# A minibinder against a bacterial DUF4387 domain-containing protein

The starting design was a helical, 93-residue minibinder that laid its fourth helix across strands and adjoining loops of a bacterial DUF4387 domain-containing protein.

Target sequence: MTKVRDVARYVRSKNAGPFWATLEIFCDTKEDYEKIKNSKVTARKIAELYNVDESKVKVFYVDNINVIKFSFPRSIPQGHKYENDMHFGQQYILLAETAL

Starting binder sequence: GESFEDYLKEQLDEESFELVMEFEDNPSLELLKKIKKISISKDIKSYLLLDLAIKILDKIDEYNEVDEEEKEKVKKEIDDLEEIYKEFMELLN

Computed backbone of the complex, before any changes:
Amino acid sequence: MTKVRDVARYVRSKNAGPFWATLEIFCDTKEDYEKIKNSKVTARKIAELYNVDESKVKVFYVDNINVIKFSFPRSIPQGHKYENDMHFGQQYILLAETAL
Amino acid sequence: GESFEDYLKEQLDEESFELVMEFEDNPSLELLKKIKKISISKDIKSYLLLDLAIKILDKIDEYNEVDEEEKEKVKKEIDDLEEIYKEFMELLN
């Protein structure tokens, strides 16, 4: 089963200010980028993986550099005492392990 | 070492190493022309391409956050980096 990590060059996650999280998929080639862009990895899948409202997931296709970016609101703001990952730096793993 | 810099030192002669490090730090079409003339591995090419993509994406984020008076400068920086990215993509083929 082909996963995002099998096609992407790099997958990262980070905070976008205190209220938003971002996932980014970097590809070395246009062919690999198109494979992911045309896959089941959509706003709906992101919403399922990260337990967020699909209507609040933003998708950006940065065609010139073969990058797909997802942004969505965080359920717990950065720095809140119950936050386990203040930088959202390890959450990319859920996306990376997702089947295409 | 275990750093990418250490890896480059093991793979490249001193002149090529300095050129690649200069390009990573401050990409330009002029440096890219020189890189096209040296022999670097596909792994080094892929790393440099990823580094360019990250720089471009971060600049696009900056463009969306800066005041209107700064947007033209940031846009120019994005355009310059994207031109370098486009030319570099051809080295992976």

Binder residues Leu50, Ala53, Ile54 and Leu57 gathered around target Phe26. On one side, binder Ser46 hydrogen-bonded to target Arg9 and Asp28. On the other, binder Asp58 formed salt bridges with target Arg12 and Lys14, as did binder Asp61 with target Lys14 and Lys69. Tyr85, on the binder's fifth helix, reached target Ile65.

All structures and outcomes here were computed, and none was confirmed by experiment. Each variant was made from and compared with the incumbent, the best binder up to that point.

## Helix 4 and its neighbors

The first variant combined Leu50Gln and Glu82Pro. Leu50 had rested against target Arg9, Tyr10 and Phe26, while Glu82 grazed target Asn64. In this variant, predicted binding was far weaker than in the starting design, and no reliable placement emerged. A polar amide on an aromatic patch and a proline within helix 5 were both plausible causes.

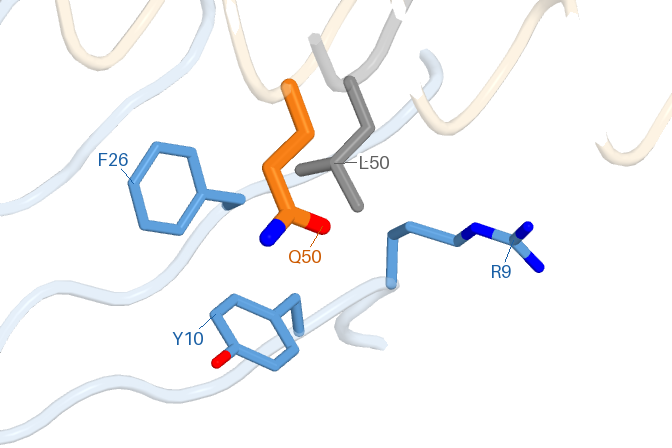
Leu50Gln is shown with the old side chain in gray, the new one in orange, and target Arg9, Tyr10 and Phe26 in blue. Here and below, any dashes link polar atoms that lie close in one sampled model; the text goes by what most predictions agree on, which may be fewer bonds.

Ser46Ala and Glu82Val replaced the serine bonded to target Arg9 and Asp28 and the glutamate near target Asn64. Modeling suggested that the binder lost much of its affinity, and its position became uncertain. Lost hydrogen bonds or valine's poor fit to helices may have contributed.

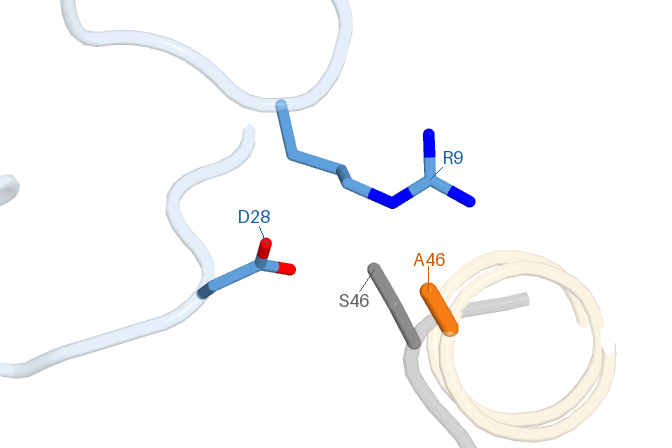
Ser46Ala is shown beside target Arg9 and Asp28.

Ser46Lys changed the same serine, while Ile56Thr changed a residue lying against target Ile65. The computed verdict was a large improvement, and this variant became the incumbent. Lys46 gave up the serine's hydrogen bonds and leaned on target Asp28, Thr56 still met target Ile65, and binder Tyr85 gained a hydrogen bond to target Asn66. The serine's bonds thus appeared dispensable. A longer, positive side chain may have suited the acidic loop, though neither replacement was tested alone.

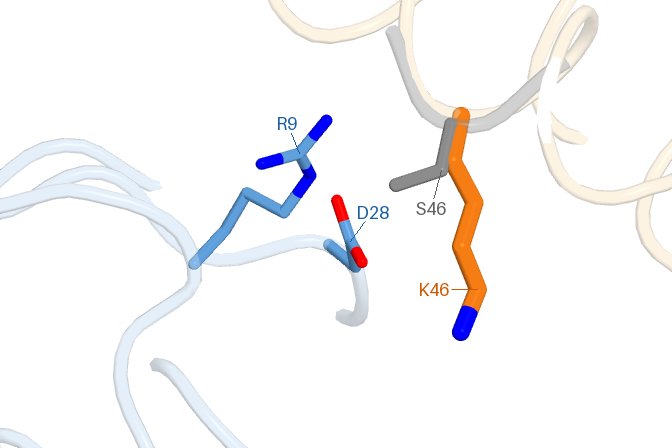
Ser46Lys is shown beside target Arg9 and Asp28.

Tyr7Phe, in helix 1 without steady target contact, came with Ile54Val, where isoleucine touched target Tyr10 and Phe26. The variant was predicted to lose much affinity and had no dependable binding mode. The smaller valine might have covered the rings less fully, but no contacts were available to confirm this.

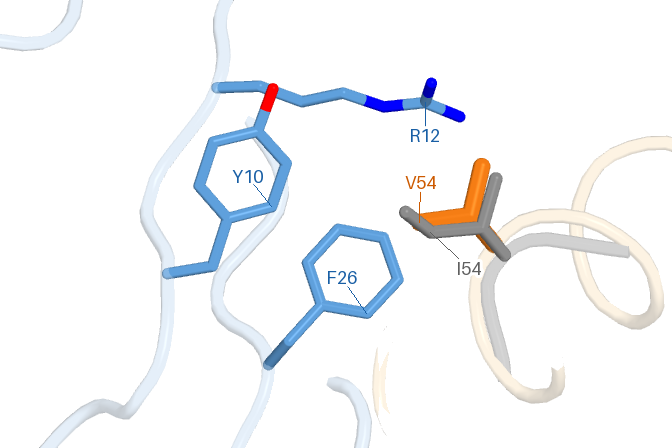
Ile54Val appears with target Tyr10, Arg12 and Phe26.

Tyr47Ile, Leu57Asn and Ile60Leu followed. Leu57 had packed against target Glu24, Phe26 and Val67, whereas Tyr47 and Ile60 only brushed target Arg9 and Val62, respectively. Modeled binding strength seemed far lower than the incumbent's, with no settled arrangement. Burying a short, polar asparagine at position 57 was the likeliest problem, although its effect was not isolated.

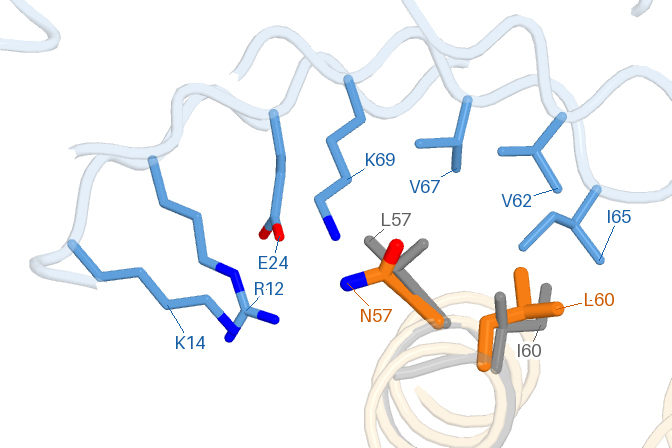
Leu57Asn and Ile60Leu are overlaid on the earlier design's pose, near target Glu24, Val62, Ile65 and Val67.

## The Asp28 loop and the strand surface

Ser3Glu changed a helix 1 residue outside the interface, and Lys46Tyr replaced the lysine against target Asp28. In this variant, the predicted association was stronger, and both replacements were carried forward. Tyr46 lay against the same aspartate, and Glu3 made no lasting contact. The ring may have offered a broader packing surface, though the unchanged partners left the gain unexplained.

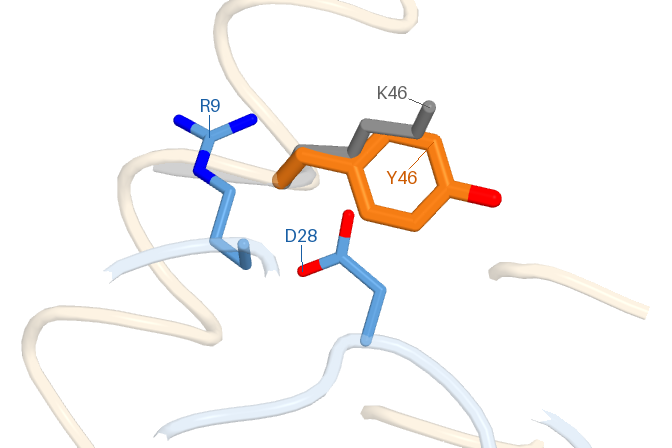
Lys46Tyr appears with target Arg9 and Asp28.

The next variant carried Phe4Met, Leu57Met and Asn64Glu. Of these binder residues, only Leu57 had steadily touched the target, at Glu24, Phe26 and Val67. Modeling suggested a gain in affinity, making this the new incumbent. Met57 kept those partners and also reached target Val62, Ile65 and Lys69, while the other two replacements stayed out of contact. Flexible, unbranched methionine plausibly fitted this surface better, but could not be given sole credit.

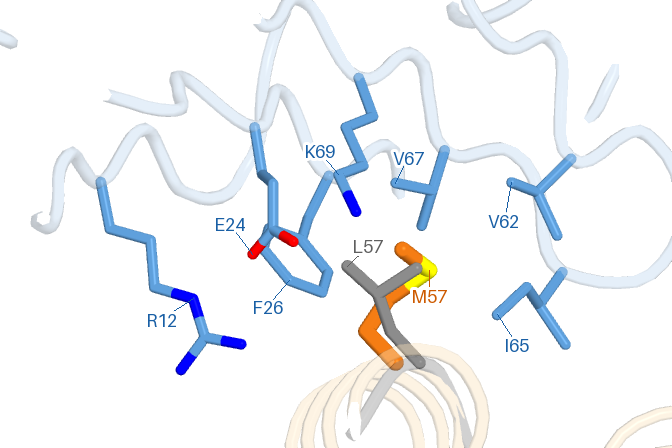
Leu57Met is shown among target Arg12, Glu24, Phe26, Val62, Ile65, Val67 and Lys69.

Tyr46Lys and Ile54Val altered the tyrosine on target Asp28 and the isoleucine on target Tyr10 and Phe26. With these introduced, the predicted verdict was impairment. Both residues kept their partners, and the Lys46 backbone added a hydrogen bond to target Arg9. The contacts did not explain the loss, though the slimmer side chains may have buried less surface.

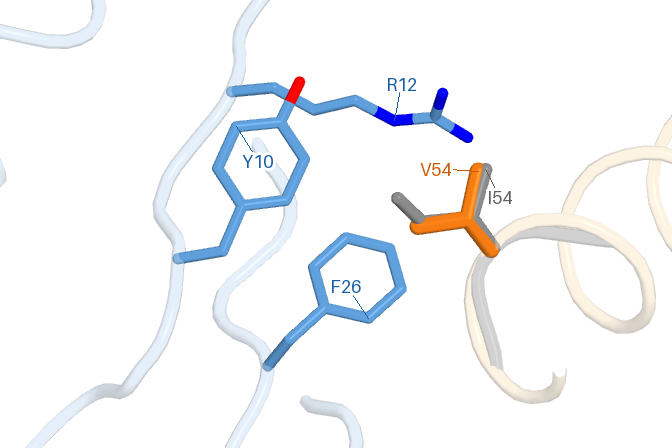
Ile54Val is shown near target Tyr10, Arg12 and Phe26.

Tyr46Lys, again at the contact with target Asp28, was then joined by Glu10Lys and Glu70Asp, at binder positions outside the interface. This variant was expected to lose a great deal of affinity, and it could not be placed reliably. Losing the ring may have contributed, but the size of the drop had no clear explanation.

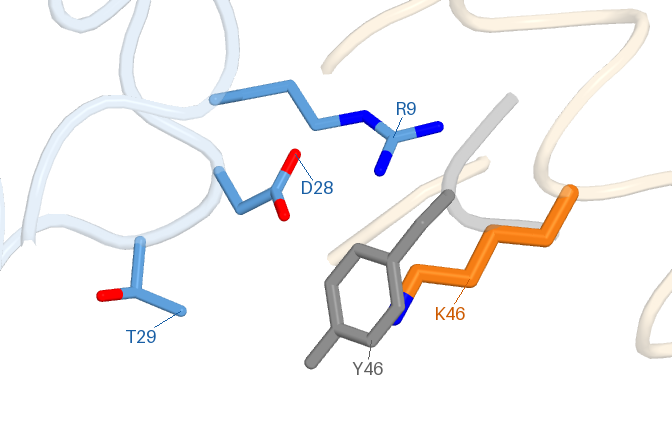
Tyr46Lys appears with target Arg9, Asp28 and Thr29.

Asp43Asn, Tyr47Leu and Leu49Ile lay early in helix 4. Asp43 had no steady partner, Tyr47 skimmed target Arg9, and Leu49 rested on target Asp28. Computed binding strength seemed far below the incumbent's. None of the new residues held a target contact, suggesting that packing along this edge mattered and that isoleucine's branching might have denied it leucine's reach.

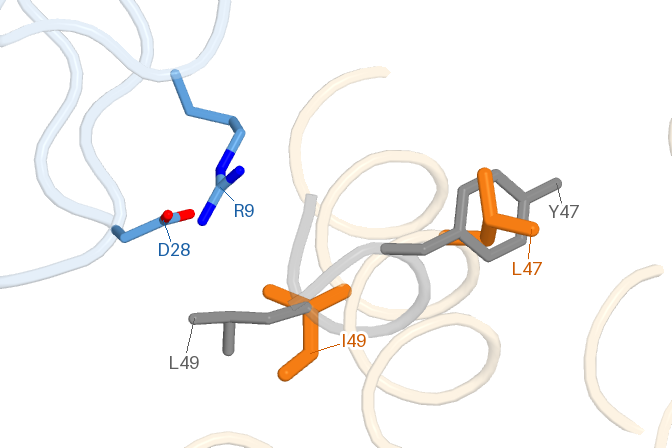
Tyr47Leu and Leu49Ile are shown with target Arg9 and Asp28.

## The Phe26 patch and its charged borders

Leu50Ile, Met57Phe and Asp58Glu came together. Leu50 had covered target Arg9, Tyr10 and Phe26, Met57 spread over the surface around target Val67, and Asp58 paired with target Arg12 and Lys14. In this variant, predicted binding was far weaker, with no trustworthy pose. Each replacement preserved hydrophobicity or charge, so shape and length probably mattered at one or more of these sites.

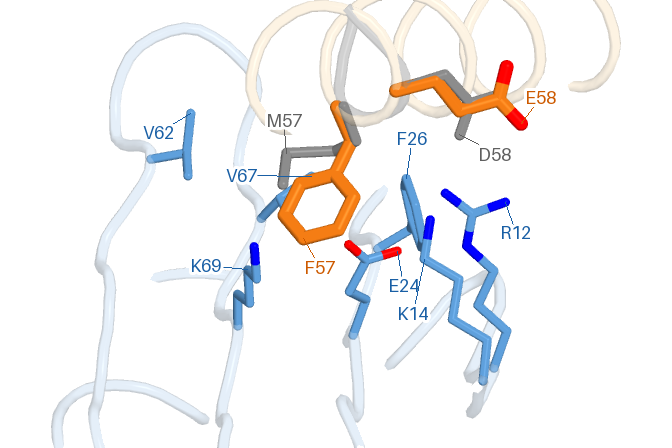
Met57Phe and Asp58Glu are overlaid on the earlier design's pose, near target Arg12, Lys14, Glu24, Phe26 and Val67.

Tyr47Glu and Ala53Arg replaced a glancing contact with target Arg9 and a small side chain on target Phe26. Modeling suggested that the binder lost affinity. Yet Glu47 formed a salt bridge with target Arg9, which binder Tyr46 now also touched. Arg53 bridged to target Asp28, packed against target Phe26 and Ile65, and hydrogen-bonded to the target backbone at Cys27 and Ile65. Binder Tyr85, however, lost its own bond to that Ile65 backbone. This loss, or the cost of stripping water from the new charges, may have outweighed the additions.

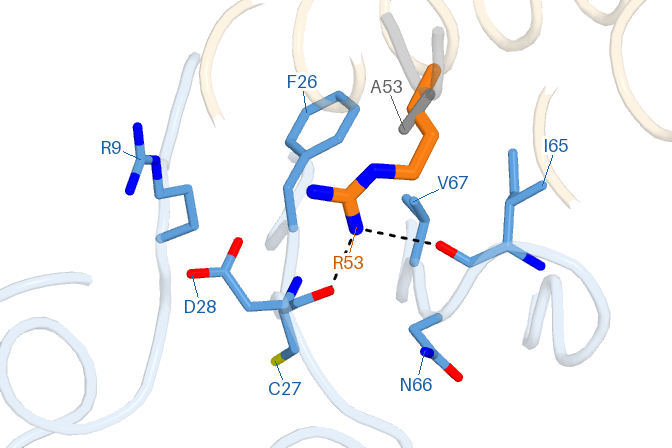
Ala53Arg is shown among target Arg9, Phe26, Cys27, Asp28, Ile65, Asn66 and Val67.

Tyr7Phe and Ile54Val were tried on the current incumbent, where Tyr7 still lacked a target partner and Ile54 met target Tyr10 and Phe26. The computed verdict was essentially no change, and the incumbent stayed. Val54 retained both aromatic partners. The pair's earlier large loss therefore seemed to depend on the surrounding design, with the intervening replacements perhaps making the interface more tolerant.

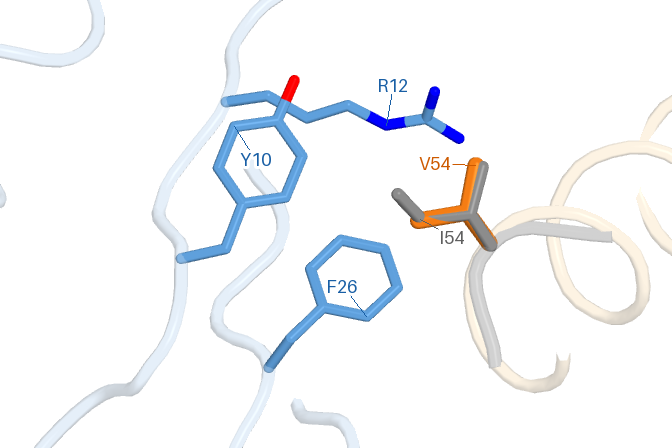
Ile54Val is drawn beside target Tyr10, Arg12 and Phe26.

Tyr46Lys and Glu70Asp changed the ring on target Asp28 and a helix 5 residue without steady target contact. The variant was predicted to lose much affinity, and its placement was unresolved. Glu10Lys was thus not needed for such a drop. Every return to Lys46 had fared worse, pointing to a preference for tyrosine, and aspartate may additionally have destabilized helix 5.

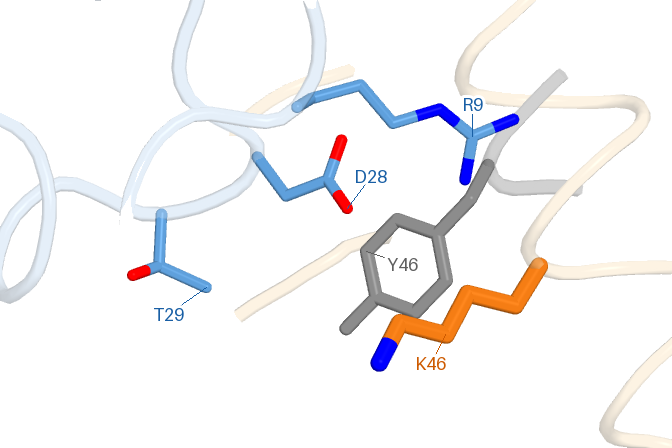
Tyr46Lys is overlaid on the earlier design's pose, beside target Arg9, Asp28 and Thr29.

## Helix 5 and the Ile65 loop

Another variant combined Tyr47Gln, Glu82Asp and Tyr85Asp. In the incumbent, Tyr47 grazed target Arg9 and Glu82 hydrogen-bonded to target Asn64. Tyr85 lay on target Asn64 and Ile65, bonding to the latter's backbone and to target Asn66. Predicted binding strength seemed far lower, and no convincing complex formed. The short aspartates probably could not reach the loop as their predecessors had.

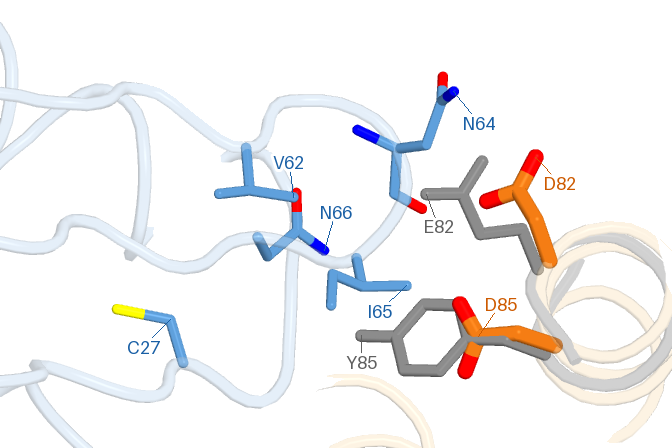
Tyr85Asp and Glu82Asp are overlaid on the earlier design's pose, near target Asn64, Ile65 and Asn66.

Asp58Tyr and Tyr85Leu replaced the partner of target Arg12 and Lys14 and the tyrosine on the target's Ile65 loop. In this variant, modeled binding was far weaker, without a well-defined pose. Tyrosine lacked the charge for salt bridges and leucine the hydroxyl for hydrogen bonds, so either could have been responsible.

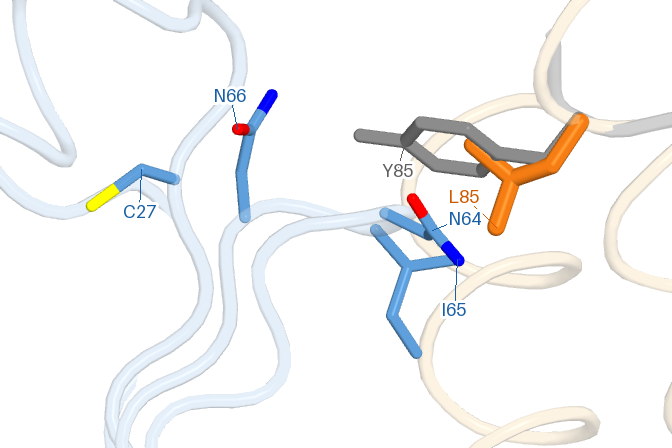
Tyr85Leu is overlaid on the earlier design's pose, near target Cys27, Asn64, Ile65 and Asn66.

## The whole interface

The best design overall came from the seventh variant and carried Ser3Glu, Phe4Met, Ser46Tyr, Ile56Thr, Leu57Met and Asn64Glu relative to the start. Its predicted binding was far better than the starting design's, with a confidently modeled interface.

Final binder sequence: GEEMEDYLKEQLDEESFELVMEFEDNPSLELLKKIKKISISKDIKYYLLLDLAIKTMDKIDEYEEVDEEEKEKVKKEIDDLEEIYKEFMELLN

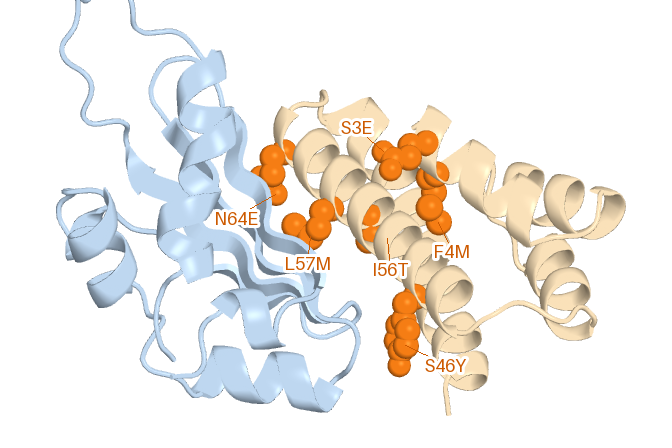
The final complex is shown with the target in pale blue, the binder in pale orange, and side chains that differ from the start as orange spheres.

The predictions favored a hydrophobic binder face over target Phe26: leucine at 50, small alanine at 53, isoleucine at 54 (or valine, depending on background) and flexible methionine at 57. Around it, they favored binder Tyr46 and Leu49 against target Asp28, and binder Asp58 and Asp61 opposite target Arg12, Lys14 and Lys69, although position 61 was never varied. Binder Thr56, Glu82 and Tyr85 supplied packing and hydrogen bonds around target Ile65.

With the caveat that replacements always came in groups, the predictions argued against polar or charged residues in the hydrophobic center, proline in helix 5, and shorter side chains at 82 and 85. They also cautioned against assuming that similar side chains were interchangeable, or that added salt bridges would strengthen binding.